# Side-chain replacements in a nanobody designed against a sponge PDZ protein

The target was a PDZ domain-containing protein from the sponge Amphimedon queenslandica. The site addressed by the nanobody (VHH) binder comprised a loop, the neighbouring strands and part of a helix.

Target sequence: MECSTVIAASTLELVQIIVGLSPGQGLGLSIVGRRGSPTGDVPIYVKRILPESVLQKDSKIKTGDELVVVNDLIIHNVTKDYATEALTNVQGTVRLLLIQDL

Starting nanobody sequence: EVQLLESGGGEVQPGGSLRLSCAASGFTISRYVTSWYRQAPGKQREWVSTILYVGITEYAESVKGRFTISRDNAKNTLYLQMSSLRAEDTAVYYCAKLAYRNGGRFGDEEAYGYWGQGTLVTVKP

Predicted starting complex, target first:
């Protein structure tokens, strides 16, 4: 008898977002890491998307999305400070790679 | 001790195919970011392809659609399947492991702490 485990599959989807920033313009994105994890090893999540941001018009990005890559920089499971610096320093054309739970 | 050993290089005609292998030891390949780089004679080493530990793949524009990075976790081995090879693909190919588990730019060779000795691929003119 095969013990069939039906795992309620989370539907994780890889989402790519490409936006263009004007000089001096930021992404308008705040993030959260897991509280009490100063070394990383926990996901970085989208916390808030500011109303006037270039990301506001992109219906794909959602609060709770997991950030994985910014351009060629890996931010998967980094510290919040590392990811914040990465996201703050972007200019021009920015590529975000996200994992969404649908 | 982290070690990376490339193999599979050789001579091939334009349009041909080769598969490179990189046997990894001293770390679990599925838990780290690993990449292929190449260095043509007289040129700086350039990024070719990366596989993230979650299985996401990235490619340099010059090789997209022609090269495929993959790994066999049971054999702890990284692969680069090369097809539609051109003379400009002639280079020594290196596999490399990011120094740390988290973070780093996969296109920045300074982020890689461990490198193989390389395997030569020659595409005849």
């Amino acid at each position: 008898m095969e013990c069939s485990t039906v795992i309620a599959a989370s539907t994780l989807e890889l989402v790519q977002i490409i936006v263009g920033l004007s000089p001096g313009q930021g992404l308008g994105l705040s993030i959260v890491g897991r509280r009490g994890s100063p070394t990383g090893d926990v996901p970085i999540y989208v916390k808030r998307i500011l109303p006037e941001s270039v990301l506001q018009k992109d219906s794909k990005i959602k609060t709770g999305d997991e950030l994985v890559v910014v351009n060629d920089l890996i931010i998967h499971n980094v510290t919040k400070d590392y990811a914040t610096e990465a996201l703050t320093n972007v200019q021009g054309t920015v590529r975000l790679l996200l994992i969404q739970d649908l | 001790e982290v070690q990376l050993l490339e193999s599979g290089g050789g001579e091939v005609q334009p349009g041909g195919s080769l598969r490179l292998s990189c046997a990894a030891s001293g770390f679990t390949i599925s838990r780290y970011v690993t990449s292929w780089y190449r260095q043509a004679p007289g040129k700086q080493r350039e990024w070719v392809s990366t596989i993230l530990y979650v299985g996401i793949t990235e490619y340099a524009e010059s090789v997209k659609g022609r090269f495929t990075i993959s790994r066999d976790n049971a054999k702890n081995t990284l692969y680069l399947q090369m097809s539609s090879l051109r003379a400009e693909d002639t280079a020594v190919y290196y596999c490399a492991k990011l120094a740390y588990r988290n973070g780093g730019r996969f296109g920045d060779e300074e982020a890689y702490g461990y490198w193989g000795q390389g395997t030569l691929v020659t595409v005849k003119p």

All structures and binding outcomes described here were computed, and none was measured experimentally. Residues are numbered sequentially along each chain, not by an antibody convention. Each mutant was made from, and compared with, the best design so far.

## R105Y

Binding after R105Y was predicted to be much weaker. In the starting design, CDR3 residue Arg105 lay against target Asp72 and Leu73 and formed a salt bridge with the aspartate. The tyrosine mutant could not be placed reliably on the target, plausibly because a neutral ring cannot preserve that charge pairing.

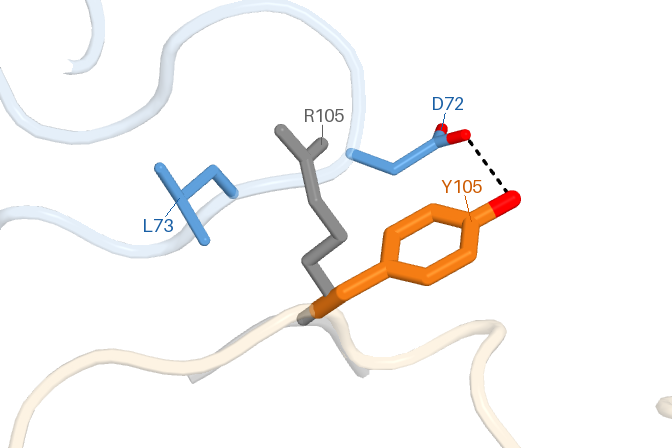
R105Y beside target Asp72 and Leu73, with the old side chain in gray, the new one in orange and target residues in blue. Only one of the repeated predictions is pictured each time, with dashes for its possible hydrogen bonds; only those that persist from model to model count as bonds in the text.

## L98I

L98I sharply diminished predicted affinity. Leu98 in CDR3 only grazed target Ile74, yet its isomer left the binding mode uncertain. So slight a contact did not explain the loss, although branching nearer the backbone may have disturbed the base of the loop.

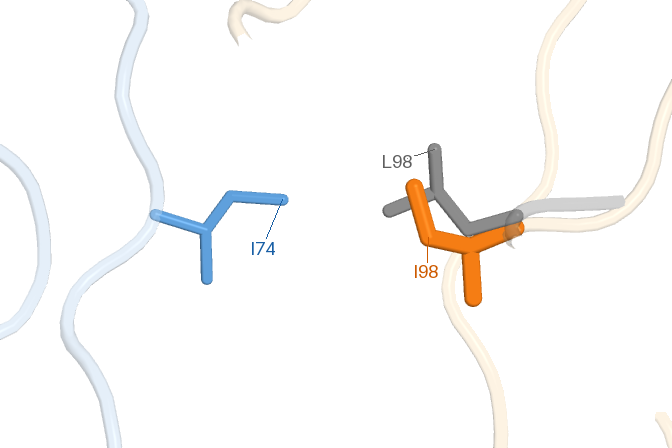
L98I near target Ile74, with the mutant superimposed on the earlier design's pose.

## V54T+R105P

For modelled binding, V54T+R105P was highly detrimental. Val54 in CDR2 had rested on target His76, and binder Arg105 had paired with target Asp72; the mutant gave no dependable complex. Proline removes the charge and restricts the backbone, while threonine makes a nonpolar contact more polar, but their effects were not separated.

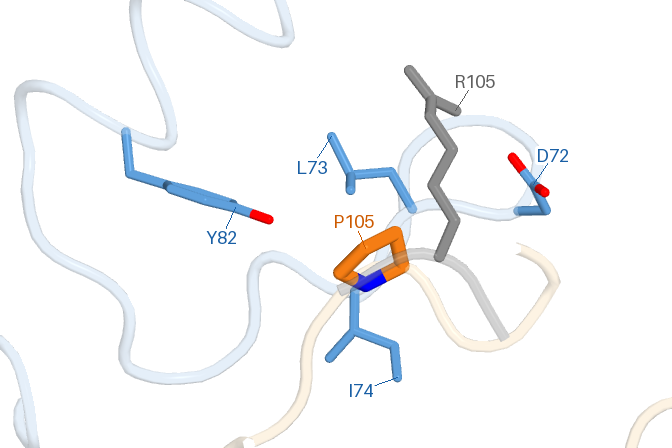
R105P with target Asp72, Leu73, Ile74 and Tyr82, the mutant overlaid on the earlier design's pose.

## G103A

Against the starting design, the G103A mutant lost on predicted affinity. Gly103 in CDR3 made only glancing contact with target Ile74, Val78 and Tyr82, and the alanine mutant had no well-defined placement. Even a methyl group may have crowded this spot or disfavoured a backbone shape accessible to glycine.

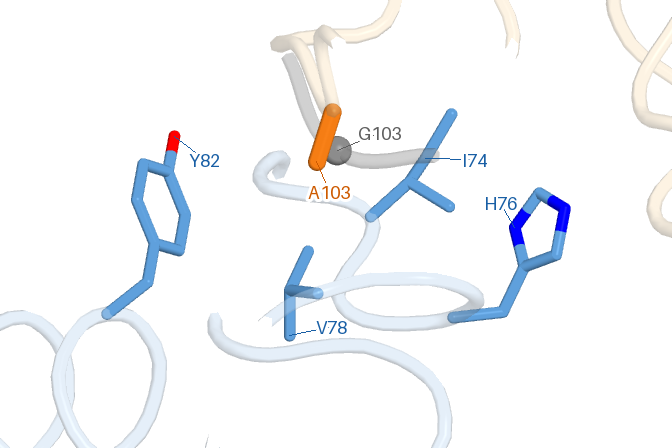
G103A with target Ile74, His76, Val78 and Tyr82.

## N102T

The N102T mutant looked like a better binder in the predictions and was carried forward. Asn102 in CDR3 had hydrogen-bonded to target Asp41 and to the backbone of Asn77, against which it also packed. Threonine instead bonded to the backbone of target His76 and lay against His76 and Val78. Its hydroxyl and methyl groups probably suited a patch offering both polar backbone atoms and nonpolar surface.

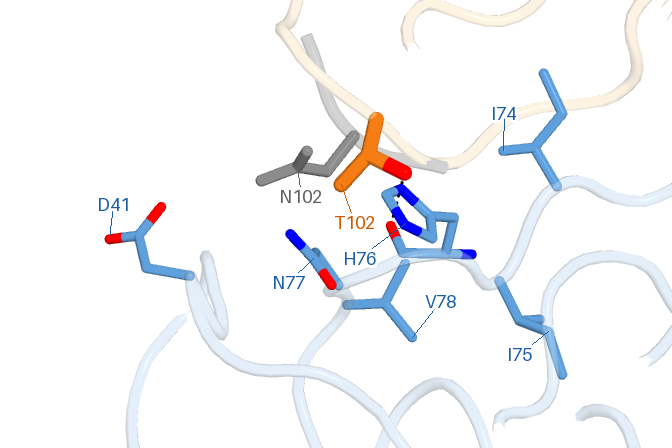
N102T with target Asp41 and the loop from Ile74 to Val78.

## V33Y+Y53T

Computed binding after V33Y+Y53T was far weaker. Val33 in CDR1 had touched target Ile74, while Tyr53 in CDR2 had packed against target His76 and hydrogen-bonded to it and Asn77. No reliable arrangement emerged for the mutant. Crowding at position 33, loss of the ring at position 53, or both could have been responsible.

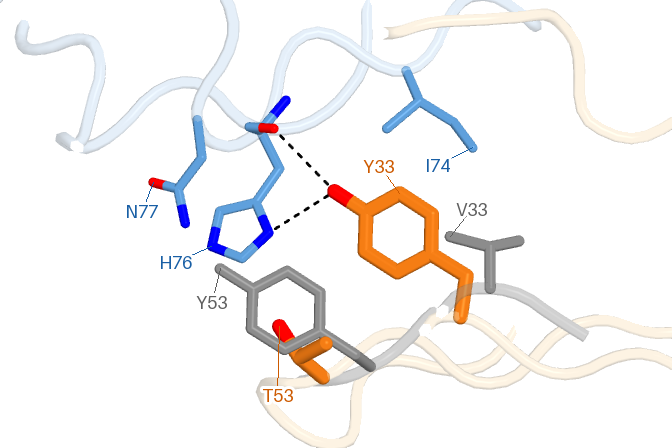
V33Y+Y53T with target Ile74, His76 and Asn77.

## G103I

With G103I, predicted affinity fell far below that of the best design so far. The light contacts of the CDR3 glycine with target Ile74, Val78 and Tyr82 gave way to an uncertain binding mode. Together with the alanine result, this suggested little tolerance for a side chain here.

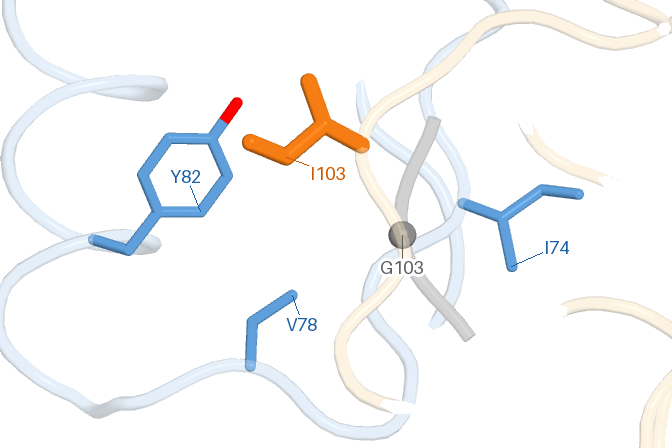
G103I with target Ile74, Val78 and Tyr82.

## G107T

G107T was predicted to be beneficial for binding and was retained alongside N102T. Gly107 in CDR3 had no persistent contact with the target, whereas threonine packed against target Asp72 and hydrogen-bonded to it. A hydroxyl is a good partner for a carboxylate, which may account for the gain. Elsewhere, binder Ile56 picked up contact with target Leu97.

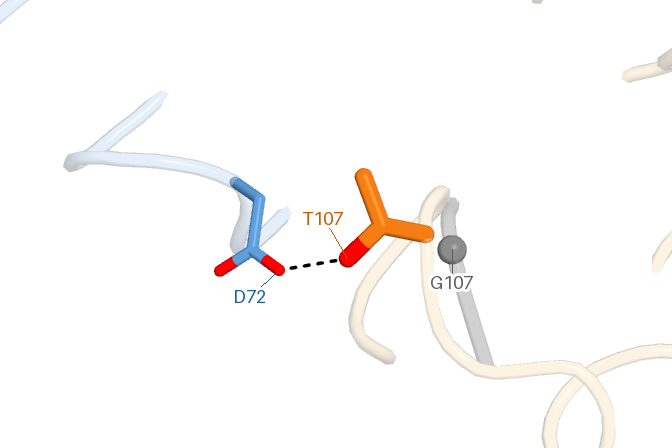
G107T beside target Asp72.

## L52I

Against the best design so far, the L52I mutant lost heavily on computed affinity. Leu52 in CDR2 had packed against target Ile74, but isoleucine gave up that contact and merely brushed target Val68 and Val69. As the two side chains have similar size and hydrophobicity, shape was the likely cause.

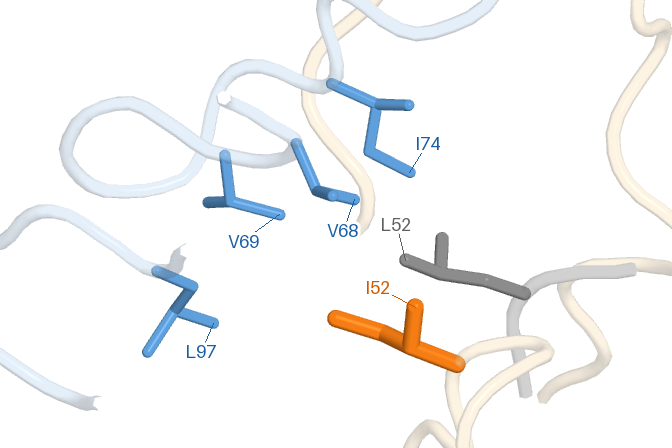
L52I with target Val68, Val69, Ile74 and Leu97.

## G103F

The G103F mutant was modelled as a much worse binder. Where the CDR3 glycine had skimmed target Ile74, Val78 and Tyr82, phenylalanine yielded no trustworthy complex. Although those neighbours are largely hydrophobic, alanine, isoleucine and phenylalanine were all disfavoured, pointing to a need for glycine's small size or backbone freedom.

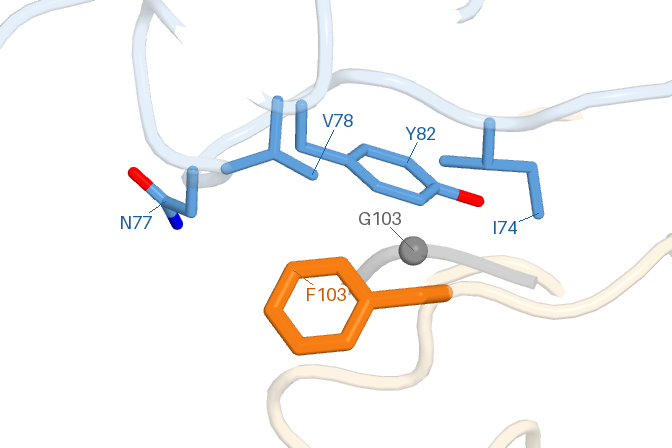
G103F with target Ile74, Asn77, Val78 and Tyr82.

## F106L

Binding after F106L was expected to be far weaker. Phe106 in CDR3 had covered target Val69, Asp72 and Ile74 and shared a main-chain hydrogen bond with Asp72. The leucine mutant could not be positioned with confidence. The broad, flat ring probably filled this surface in a way that a smaller aliphatic group could not.

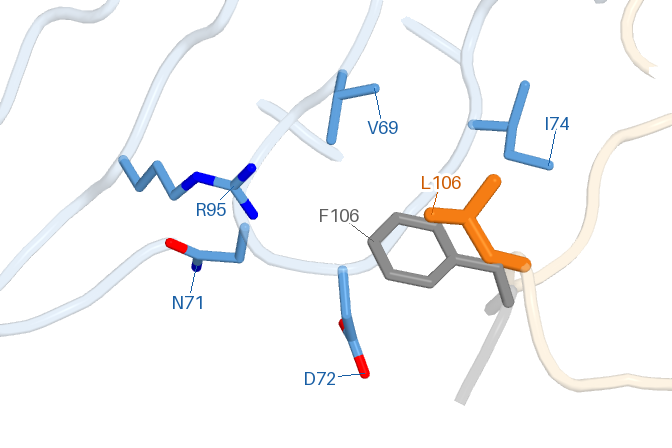
F106L with target Val69, Asn71, Asp72, Ile74 and Arg95.

## G104H

G104H greatly reduced modelled affinity. The backbone of Gly104 in CDR3 had hydrogen-bonded to the main chain of target Ile74 and to target Tyr82. Histidine kept only the Ile74 bond, while binder Gly103 took up bonds to both partners and binder Thr107 lost its packing against target Asp72. The loop appeared to have shifted unfavourably to accommodate the ring.

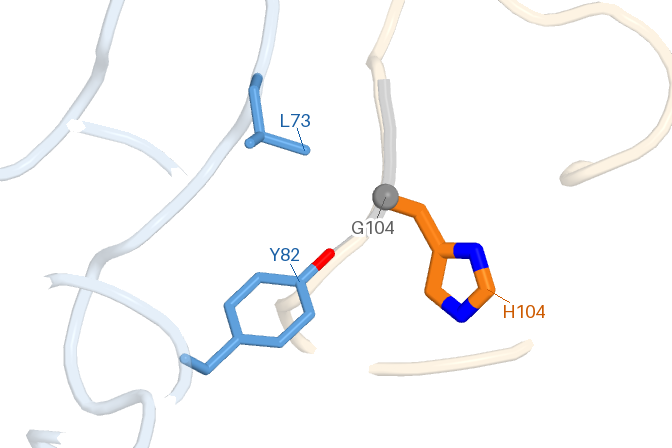
G104H with target Leu73 and Tyr82.

## R101P+T102G

For predicted binding, R101P+T102G was strongly detrimental. In CDR3, Arg101 had formed a salt bridge with target Asp41, and Thr102 had engaged the target's His76 backbone and Val78. Proline only grazed target Asn77, glycine made faint contact from His76 to Val78, and binder Thr107 no longer packed against target Asp72. Lost interactions and altered loop flexibility were both plausible causes, and neither replacement was tested alone.

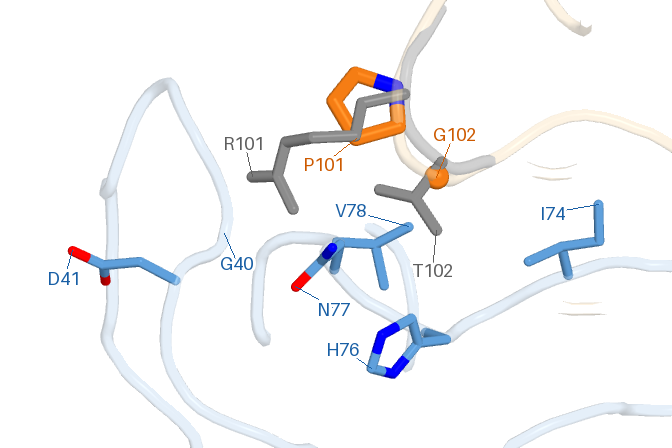
R101P+T102G with target Gly40, Asp41, Ile74, His76, Asn77 and Val78.

## V54L+G104N

The V54L+G104N mutant lost to the best design so far by a wide margin in predicted affinity. Binder Val54 had contacted target His76, and the Gly104 backbone had bonded to target Ile74 and Tyr82; the mutant's placement was unresolved. A penalty for a side chain at position 104 would agree with G104H, but a contribution from leucine could not be excluded.

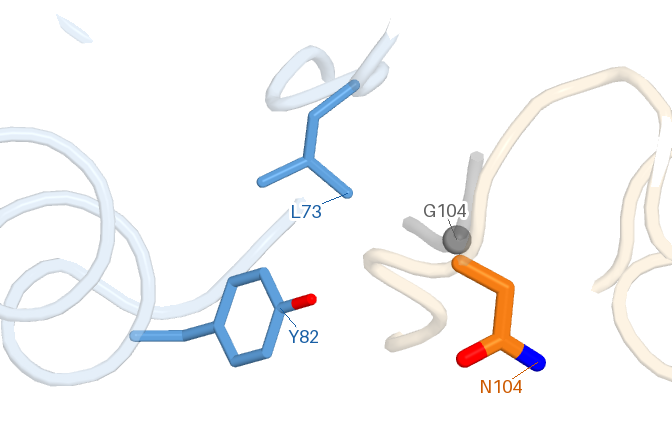
G104N with target Leu73 and Tyr82.

## V54Y+E110S

The V54Y+E110S mutant looked like a far better binder in the predictions, and both replacements were kept. In CDR2, Val54 had reached only target His76, whereas tyrosine lay against target Glu66, Val68, His76 and Ile99 and hydrogen-bonded to Glu66. A hydroxyl-tipped ring seemed well matched to this partly nonpolar, partly charged surface. CDR3 position 110 had no lasting target contact before or after, but removing its charge could have acted indirectly, so the gain belonged to the pair.

Elsewhere, binder Leu98 gained packing against target Ile74. Binder Tyr53 lost its hydrogen bond to target His76, and binder Ile56 and Thr107 lost their packing against target Leu97 and Asp72, respectively.

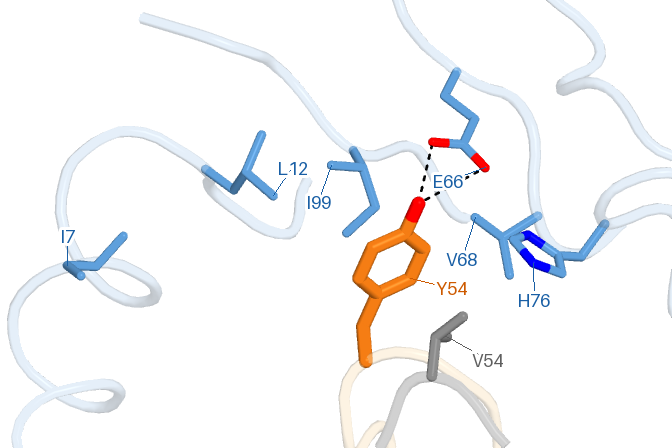
V54Y with target Ile7, Leu12, Glu66, Val68, His76 and Ile99.

## Y53R

Predicted binding after Y53R was weaker, and tyrosine was retained. Both side chains at this CDR2 position rested on target His76, so the contacts did not explain the difference. A rigid ring may simply be a better partner for histidine here than a flexible, charged chain.

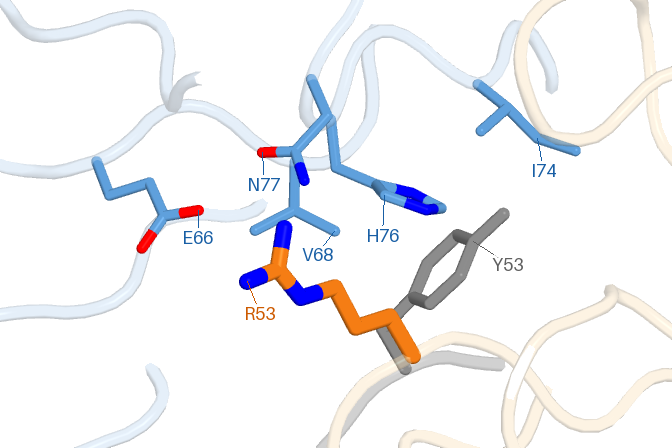
Y53R with target Glu66, Val68, Ile74, His76 and Asn77.

## V54Y+N102T+G107T+E110S

The best design overall carried V54Y+N102T+G107T+E110S. It was predicted to bind far better than the starting nanobody, and its interface was modelled with confidence.

Final nanobody sequence: EVQLLESGGGEVQPGGSLRLSCAASGFTISRYVTSWYRQAPGKQREWVSTILYYGITEYAESVKGRFTISRDNAKNTLYLQMSSLRAEDTAVYYCAKLAYRTGGRFTDESAYGYWGQGTLVTVKP

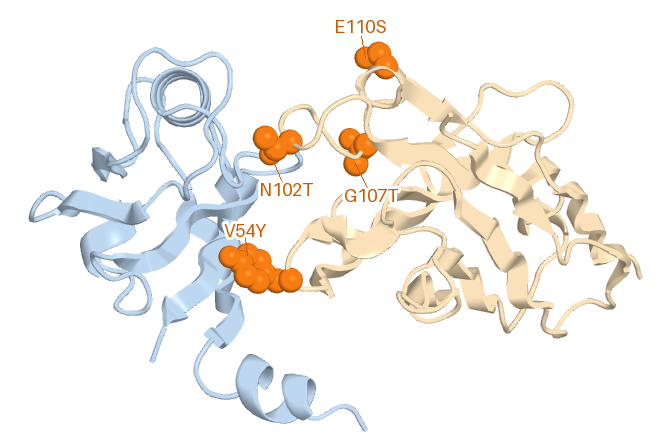
The whole final complex, with the target in pale blue, the binder in pale orange and the side chains that differ from the start as orange spheres.

## What the predictions favoured against this target

The predictions favoured closely fitted hydrophobic side chains around target Ile74, supplied by binder Val33, Leu52, Leu98 and Phe106. Around target His76, they favoured tyrosines at binder positions 53 and 54, the latter extending to target Glu66, although it was assessed only together with E110S. Binder Ile56 against target Leu14 and a salt bridge from binder Glu58 to target Arg95 also formed part of the interface, but neither position was varied.

Along the target loop, the preferred CDR3 had threonine at 102 for the His76 backbone and Val78, glycine at 103 and 104 for a close main-chain approach, and arginine at 105 with threonine at 107 for Asp72. The predictions argued against adding side chains at binder positions 103 or 104, giving up the salt bridge to target Asp72, and reshaping the hydrophobic cluster, even by replacements as conservative as L52I, L98I or F106L.